# A minibinder on the helical surface of an Hpt domain

The surface covered by the binder was mostly helical, with a patch of hydrophobic side chains bordered by arginine, lysine and histidine residues. It belonged to an Hpt domain-containing protein from an unclassified Sarcina, and the binder was a miniprotein of 84 residues.

Target sequence: MGLTISEFYSRTGGNYQEVISHLADEKRVARFLKMFLSDPSFESLEEALEQGNVQEAFRAVHTLKGVCLNMGFSGLYKECNKVTEDLRSGNLEAGMQNMPALRQRYRSIVESIGQLDQV

Starting binder sequence: SEEEVIELFRKFAAEFYEDDEEEFDEEEAEEELRKFVKEFDVDSLSEEEAEKALAKLAEDSDFSFSADFLLQQAIGKYIRGRRR

The predicted pose of the binder on its target:
Amino acid sequence: MGLTISEFYSRTGGNYQEVISHLADEKRVARFLKMFLSDPSFESLEEALEQGNVQEAFRAVHTLKGVCLNMGFSGLYKECNKVTEDLRSGNLEAGMQNMPALRQRYRSIVESIGQLDQV
Amino acid sequence: SEEEVIELFRKFAAEFYEDDEEEFDEEEAEEELRKFVKEFDVDSLSEEEAEKALAKLAEDSDFSFSADFLLQQAIGKYIRGRRR
């Protein structure tokens, strides 16, 4: 027994109506949700921050922000936007201070994707 | 038509591309979309057939997540607008 796509978005605080308005088909939404698990942006962001590479961290979080916009991950999008703007200004410390909230949203989404029913 | 599909893709990409300085593989995706529209009769394809063909195109071309998403969005919108 697992989550429906609607339950997934409810639990993760996302905007299901926005993503379904773009894709029109829950099977298509499910395909992109599974594809999100393979997107390397979050891990690239973590690696770049660990190395102090602000430019690469910015690129990674900005890419992740775009993915969140497409998928309606509203909560993760907001956290990505905060870190994107911190890193755009070169402020590594502020970006790192905002990362715990971003990690929490990301982990919630990934764990919830793993609980989806197949549609 | 080809131009209607390309216009939808550009519209959706522009909404995504609102951040002025960052780009994904948009130009590459648009070029492949033009080839797709020329190869397939998009006025007679079902949405399911188009989805499968676009998914394979994205896989074969190794498109980014966002490019794949926008391609599906554009073709799906075009087909749903045609009713046939």

At the outset, the binder's fourth helix lay across target F32, M35, F36, V67 and M71, and its third helix faced target R28. Its first helix and the following loop reached target H62, K65, G66 and N70. All structures and binding effects described here came from computation, not from measurement. Each trial was compared with the parent sequence, meaning the best design up to that point.

## The loop and the fourth helix

In the model, the first mutation, E23Y, appeared to leave the binder better at binding the target. Neither the glutamate nor the tyrosine at this loop position made a steady contact with the target, so the contacts did not explain the gain. E23Y was carried forward into the parent sequence.

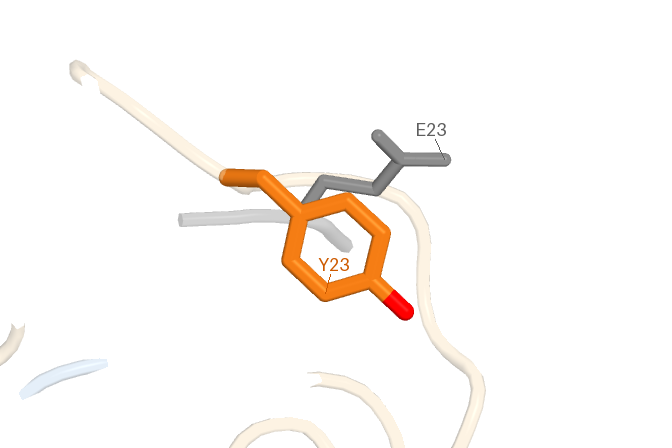
Binder mutation E23Y, with the old side chain in gray and the new one in orange; target residues, blue in these close-ups, were too distant to be drawn. Dashes in these pictures mark polar contacts in a single prediction; only those that persist from model to model count as bonds in the text.

The predicted effect of S66N, in the fourth helix, was neutral. The serine had only grazed target T63 and V67. The longer asparagine hydrogen-bonded to their backbones and to target N70, and rested against G66 and V67, while binder D19 gained polar contacts with target H62, K65 and R88. The added contacts brought no net benefit, perhaps because polar groups must give up water to make them, and serine was kept.

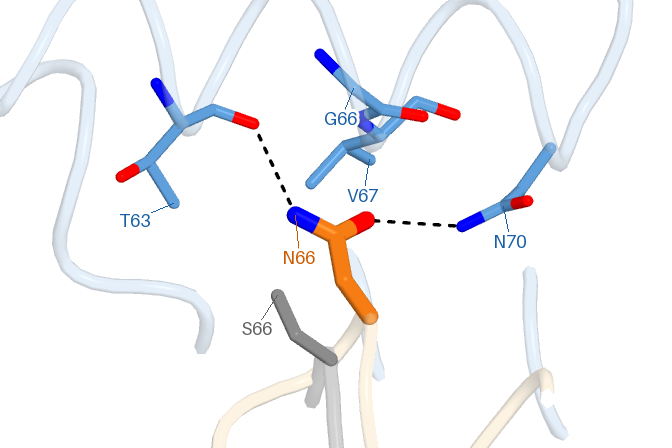
Binder mutation S66N with target T63, G66, V67 and N70.

The F65E variant was predicted to bind far less strongly than the parent sequence. From the fourth helix, the phenylalanine had packed against target F32, M35, F36, D39, V67 and M71; with glutamate, no reliable binding arrangement emerged. A carboxylate would be a poor replacement for a large ring on this mostly nonpolar surface, especially beside an aspartate.

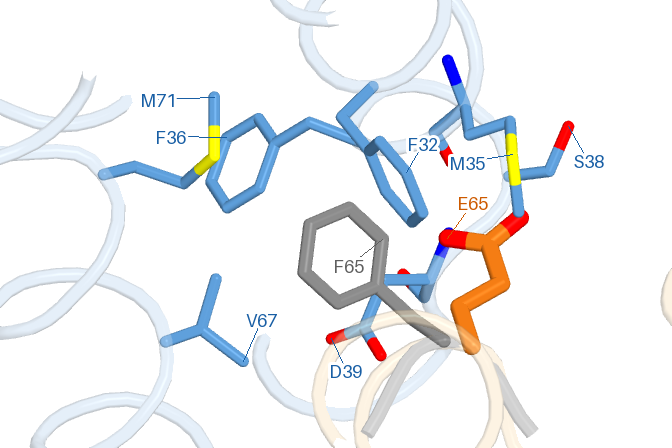
The F65E variant laid onto the earlier design's pose, with target F32, M35, F36, D39, V67 and M71.

E21P, in the loop, appeared to leave the modelled binding no better or worse. The glutamate had just brushed target F58, and the proline had no lasting contact. The loop apparently tolerated proline's restricted backbone, but the mutation was not adopted.

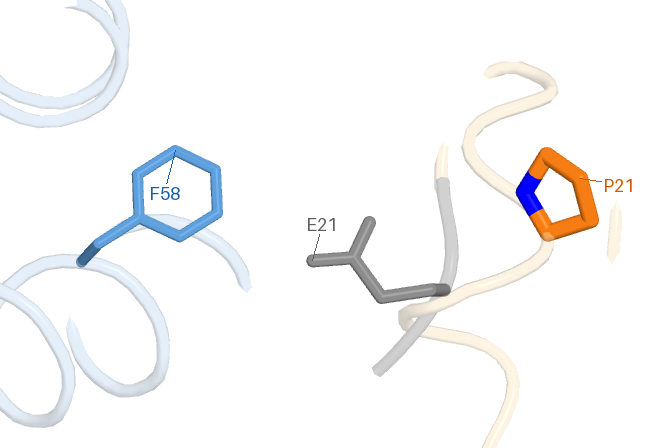
Binder mutation E21P near target F58.

## The arginine edge and the first helix

The computed effect of E51M, in the third helix, was neutral for binding. The glutamate had formed salt bridges with target R28 and R31, but also lay near the like-charged target D25. Methionine retained only the packing against R28. Elsewhere, binder D19 gained a salt bridge with target K65, and binder D68 lost contact with target M35. Relief from repulsion may have offset the lost attraction, and the parent sequence stood.

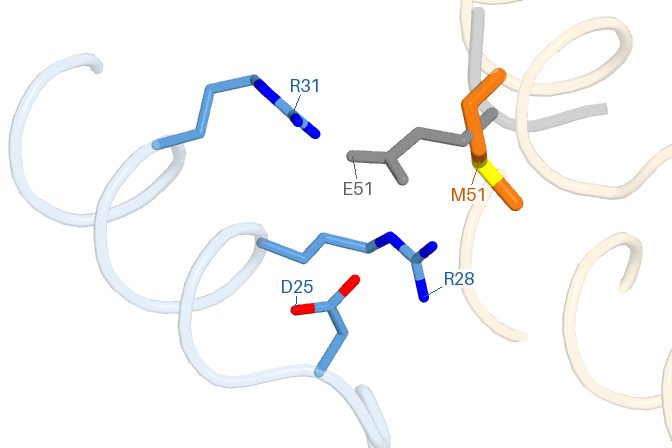
Binder mutation E51M with target D25, R28 and R31.

At the same position, the E51R variant seemed in the prediction to bind less strongly than the parent sequence. Arginine also kept only the packing against target R28, but the binder shifted, separating its F65 from target F36 and its D68 from target M35. Since methionine had lost the same salt bridges without penalty, the likelier cause was a bulky positive group placed beside the target's arginines.

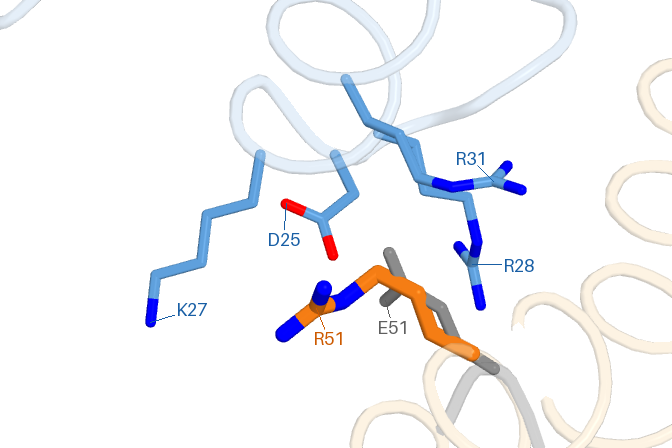
Binder mutation E51R with target D25, K27, R28 and R31.

In the model, F16M left the binder about as good at binding as before. Methionine at this first-helix position lay against target G66, V67 and N70, just as phenylalanine had. A flexible nonpolar chain could evidently stand in for the ring, though with no gain to carry forward.

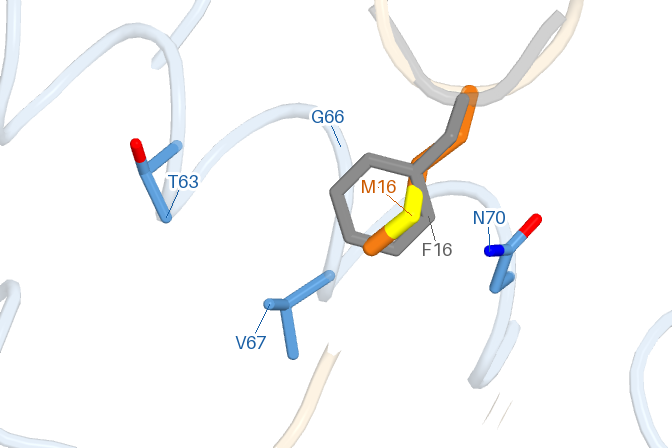
Binder mutation F16M with target T63, G66, V67 and N70.

F16Y likewise had a neutral predicted effect. Tyrosine stayed against target G66 and N70 but no longer packed on V67, and binder Q73 lost its hydrogen bond to target H22. The added hydroxyl found no steady hydrogen-bond partner on the target. The position seemed tolerant of different large side chains, and phenylalanine remained.

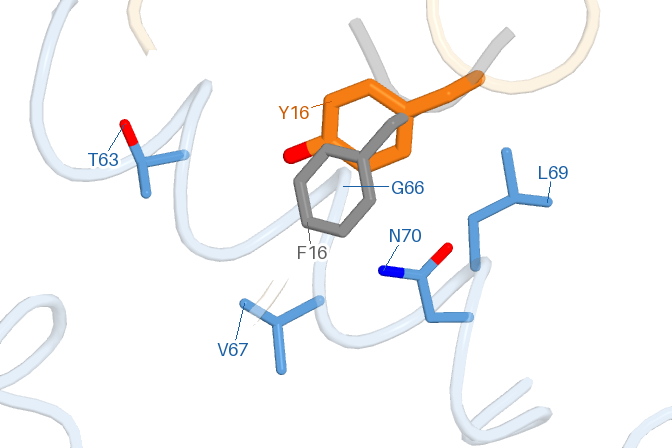
Binder mutation F16Y with target G66, V67, L69 and N70.

The variant combining E15D, D20E and Q72R was expected to bind far less strongly than the parent sequence, and it could not be placed on the target with confidence. In the parent, binder E15 in the first helix had grazed target L69, and D20 in the loop had hydrogen-bonded to target H62 and paired with R88. Binder Q72, in the fourth helix, had packed against target F32. An arginine there might have been repelled by the target's nearby arginines, but the trial could not assign the loss to any one mutation.

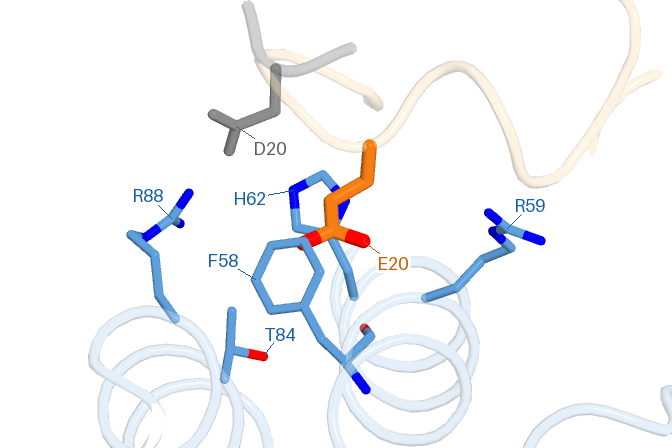
Binder mutation D20E, with the variant laid onto the earlier design's pose, near target H62, T84 and R88.

## The hydrophobic patch and the loop beside it

F69Q, in the fourth helix, appeared to make the binder far worse at binding in the model. The phenylalanine had nestled among target H22, L23, F32, N70 and M71, whereas the glutamine variant yielded no dependable complex. A polar amide probably could not replace the broad nonpolar face that the ring offered these residues.

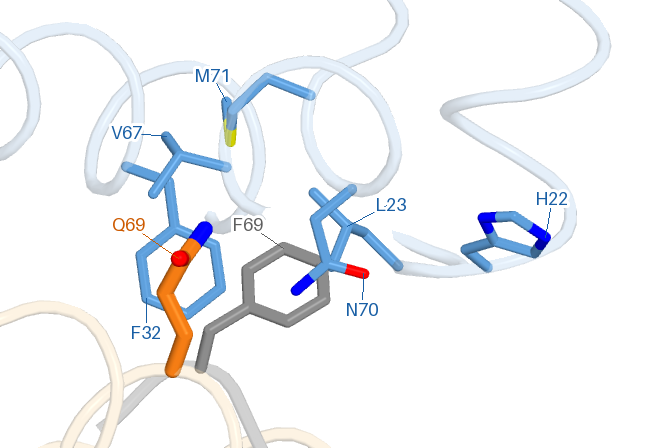
Binder mutation F69Q with target H22, L23, F32, N70 and M71.

The predicted effect of F69W was unfavorable. Tryptophan still packed against target H22, F32 and N70 and added a hydrogen bond to the backbone of N70, but it lost L23 and M71. Binder E51 also moved away from target D25. Together with the glutamine result, this suggested a site that needed a nonpolar group of suitable shape, which the larger double ring supplied less well than phenylalanine.

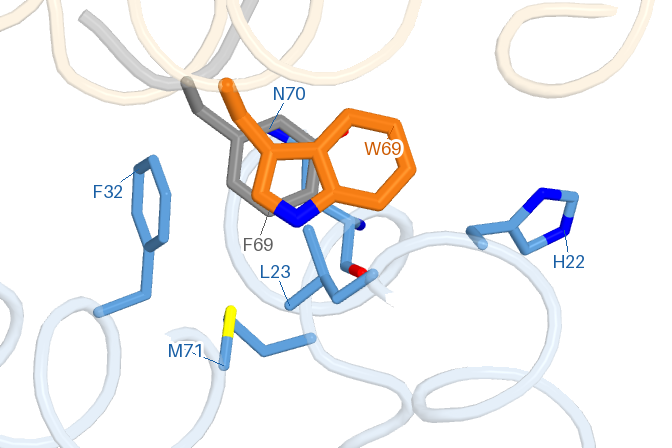
Binder mutation F69W with target H22, L23, F32, N70 and M71.

The E21A variant seemed, by computation, to bind less strongly than the parent sequence. Alanine gave up the glutamate's faint contact with target F58, but proline had done the same at no cost. The contacts therefore did not account for the decline, which may have involved the conformation of the loop.

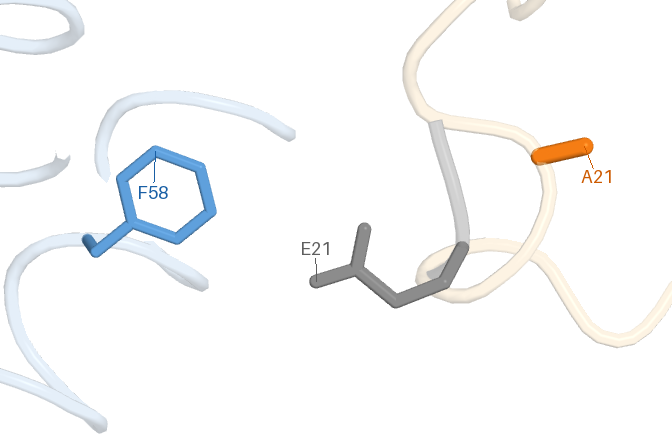
Binder mutation E21A near target F58.

In the model, F65V left the binder far worse at binding the target. With valine in place of the ring that had spanned target F32, M35, F36, D39, V67 and M71, no credible bound arrangement was found. Valine is nonpolar but short, and its branching suits helices poorly. As both valine and glutamate fared badly, the position appeared to need bulk as well as hydrophobicity.

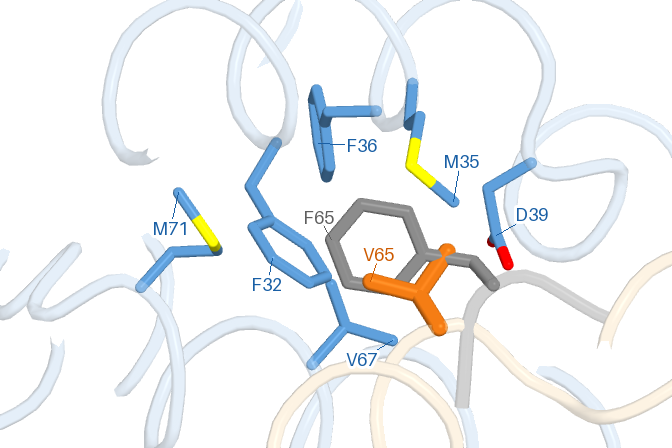
Binder mutation F65V with target F32, M35, F36, D39, V67 and M71.

## The third helix and the flanks of the interface

The computed effect of E51D was favorable for binding. Aspartate kept the packing and salt bridge with target R28 and stayed near D25, but gave up the bridge to R31. Binder A55 now packed against R31, and binder Q72 touched R28 and hydrogen-bonded to R31, although binder D68 lost contact with target F32. The shorter acid may have let its neighbours settle closer to the arginines without introducing a positive charge. E51D joined E23Y in the parent sequence.

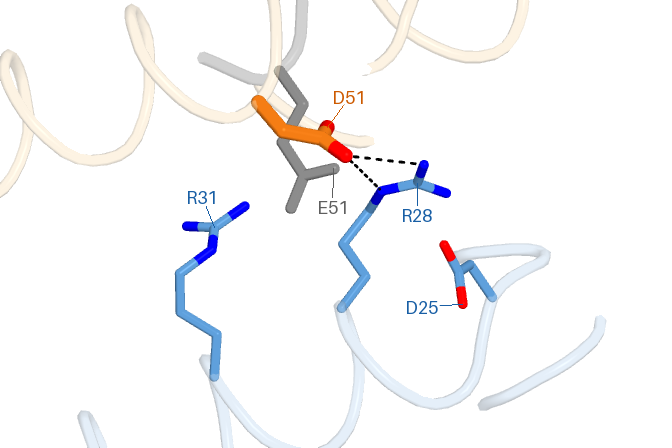
Binder mutation E51D with target D25, R28 and R31.

The E47H variant was predicted to bind far less strongly than this parent. The glutamate, also in the third helix, had lain against target R28 and formed a salt bridge with it; the largely uncharged histidine made no steady contact. Binder A55 and Q72 lost their packing against the arginines, and binder E21 lost a hydrogen bond to target H62. New contacts from binder D19 and D68 did not compensate. The acid at 47 plausibly helped hold this whole edge in place.

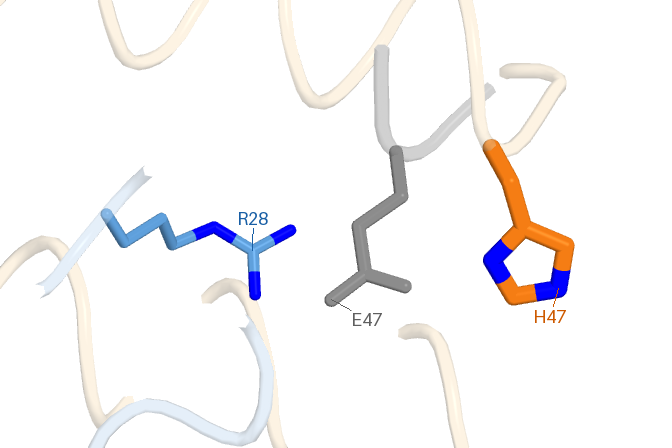
Binder mutation E47H with target R28.

K52D appeared to leave the modelled binding unchanged and was not retained. Neither side chain at this third-helix position had a lasting contact with the target, which was probably why reversing the charge mattered so little.

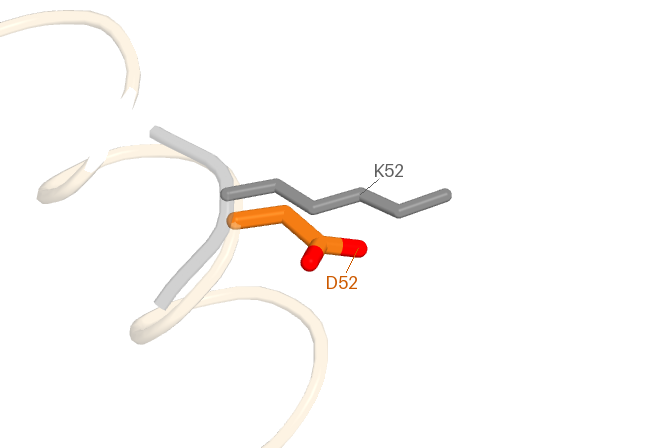
Binder mutation K52D, with no target residue close enough to be drawn.

The joint predicted effect of F16I, D20E and E48D was favorable, and all three were kept. In this parent, binder F16 had packed against target H22, L69 and N70; isoleucine retained H22 and L69. Binder positions 20, in the loop, and 48, in the third helix, made no steady target contact before or after. Meanwhile, binder Y17 came to rest against target N70, Y23 against target L69, and D19 formed a salt bridge with target K65. The smaller residue at 16 may have made room for the loop, but no mutation was tested alone. D20E had also belonged to the earlier, unfavorable combination, so its own effect remained unknown.

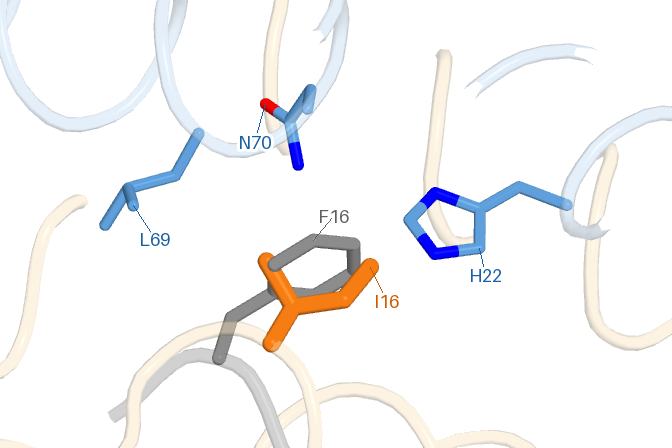
Binder mutation F16I with target H22, L69 and N70.

## The interface as a whole

The best design overall carried F16I, D20E, E23Y, E48D and E51D. It was predicted to bind far better than the starting design, and its interface was modelled with confidence.

Final binder sequence: SEEEVIELFRKFAAEIYEDEEEYFDEEEAEEELRKFVKEFDVDSLSEDEADKALAKLAEDSDFSFSADFLLQQAIGKYIRGRRR

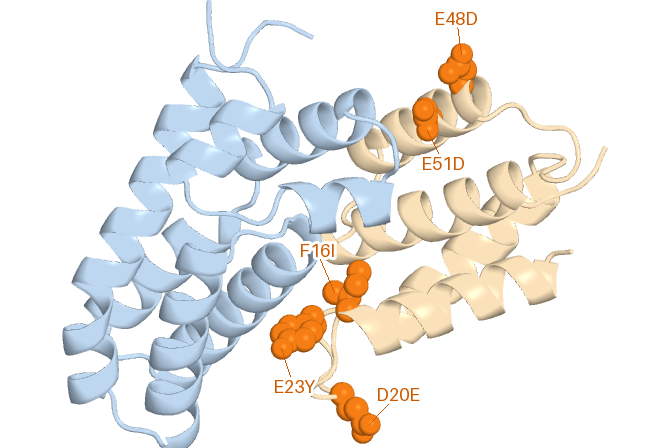
The final complex, with the target in pale blue, the binder in pale orange and the side chains that differ from the start as orange spheres.

The predictions favored a hydrophobic centre built on binder F65 and F69, the former covering target F32, M35, F36, V67 and M71 and the latter reaching H22 and L23. Phenylalanine was the best residue tried at both. Charged or small replacements at 65, and polar or larger ones at 69, were disfavored.

Beside that centre, the predictions favored acids facing target R28: glutamate at binder position 47 and the shorter aspartate at 51, with binder A55 and Q72 lying against target R31. Histidine at 47 and arginine at 51 were substitutions to avoid.

On the other flank, position 16 accepted several sizeable, mostly nonpolar side chains. Tyrosine was favored at 23, and in the final model it lay against target H62, K65, G66 and L69, while binder D19 and E21 paired with target K65 and R88. Alanine at 21 was disfavored, and extra hydrogen bonds from position 66 earned nothing. Overall, the predictions favored keeping both phenylalanines and the acid at 47 while adjusting the fit around them.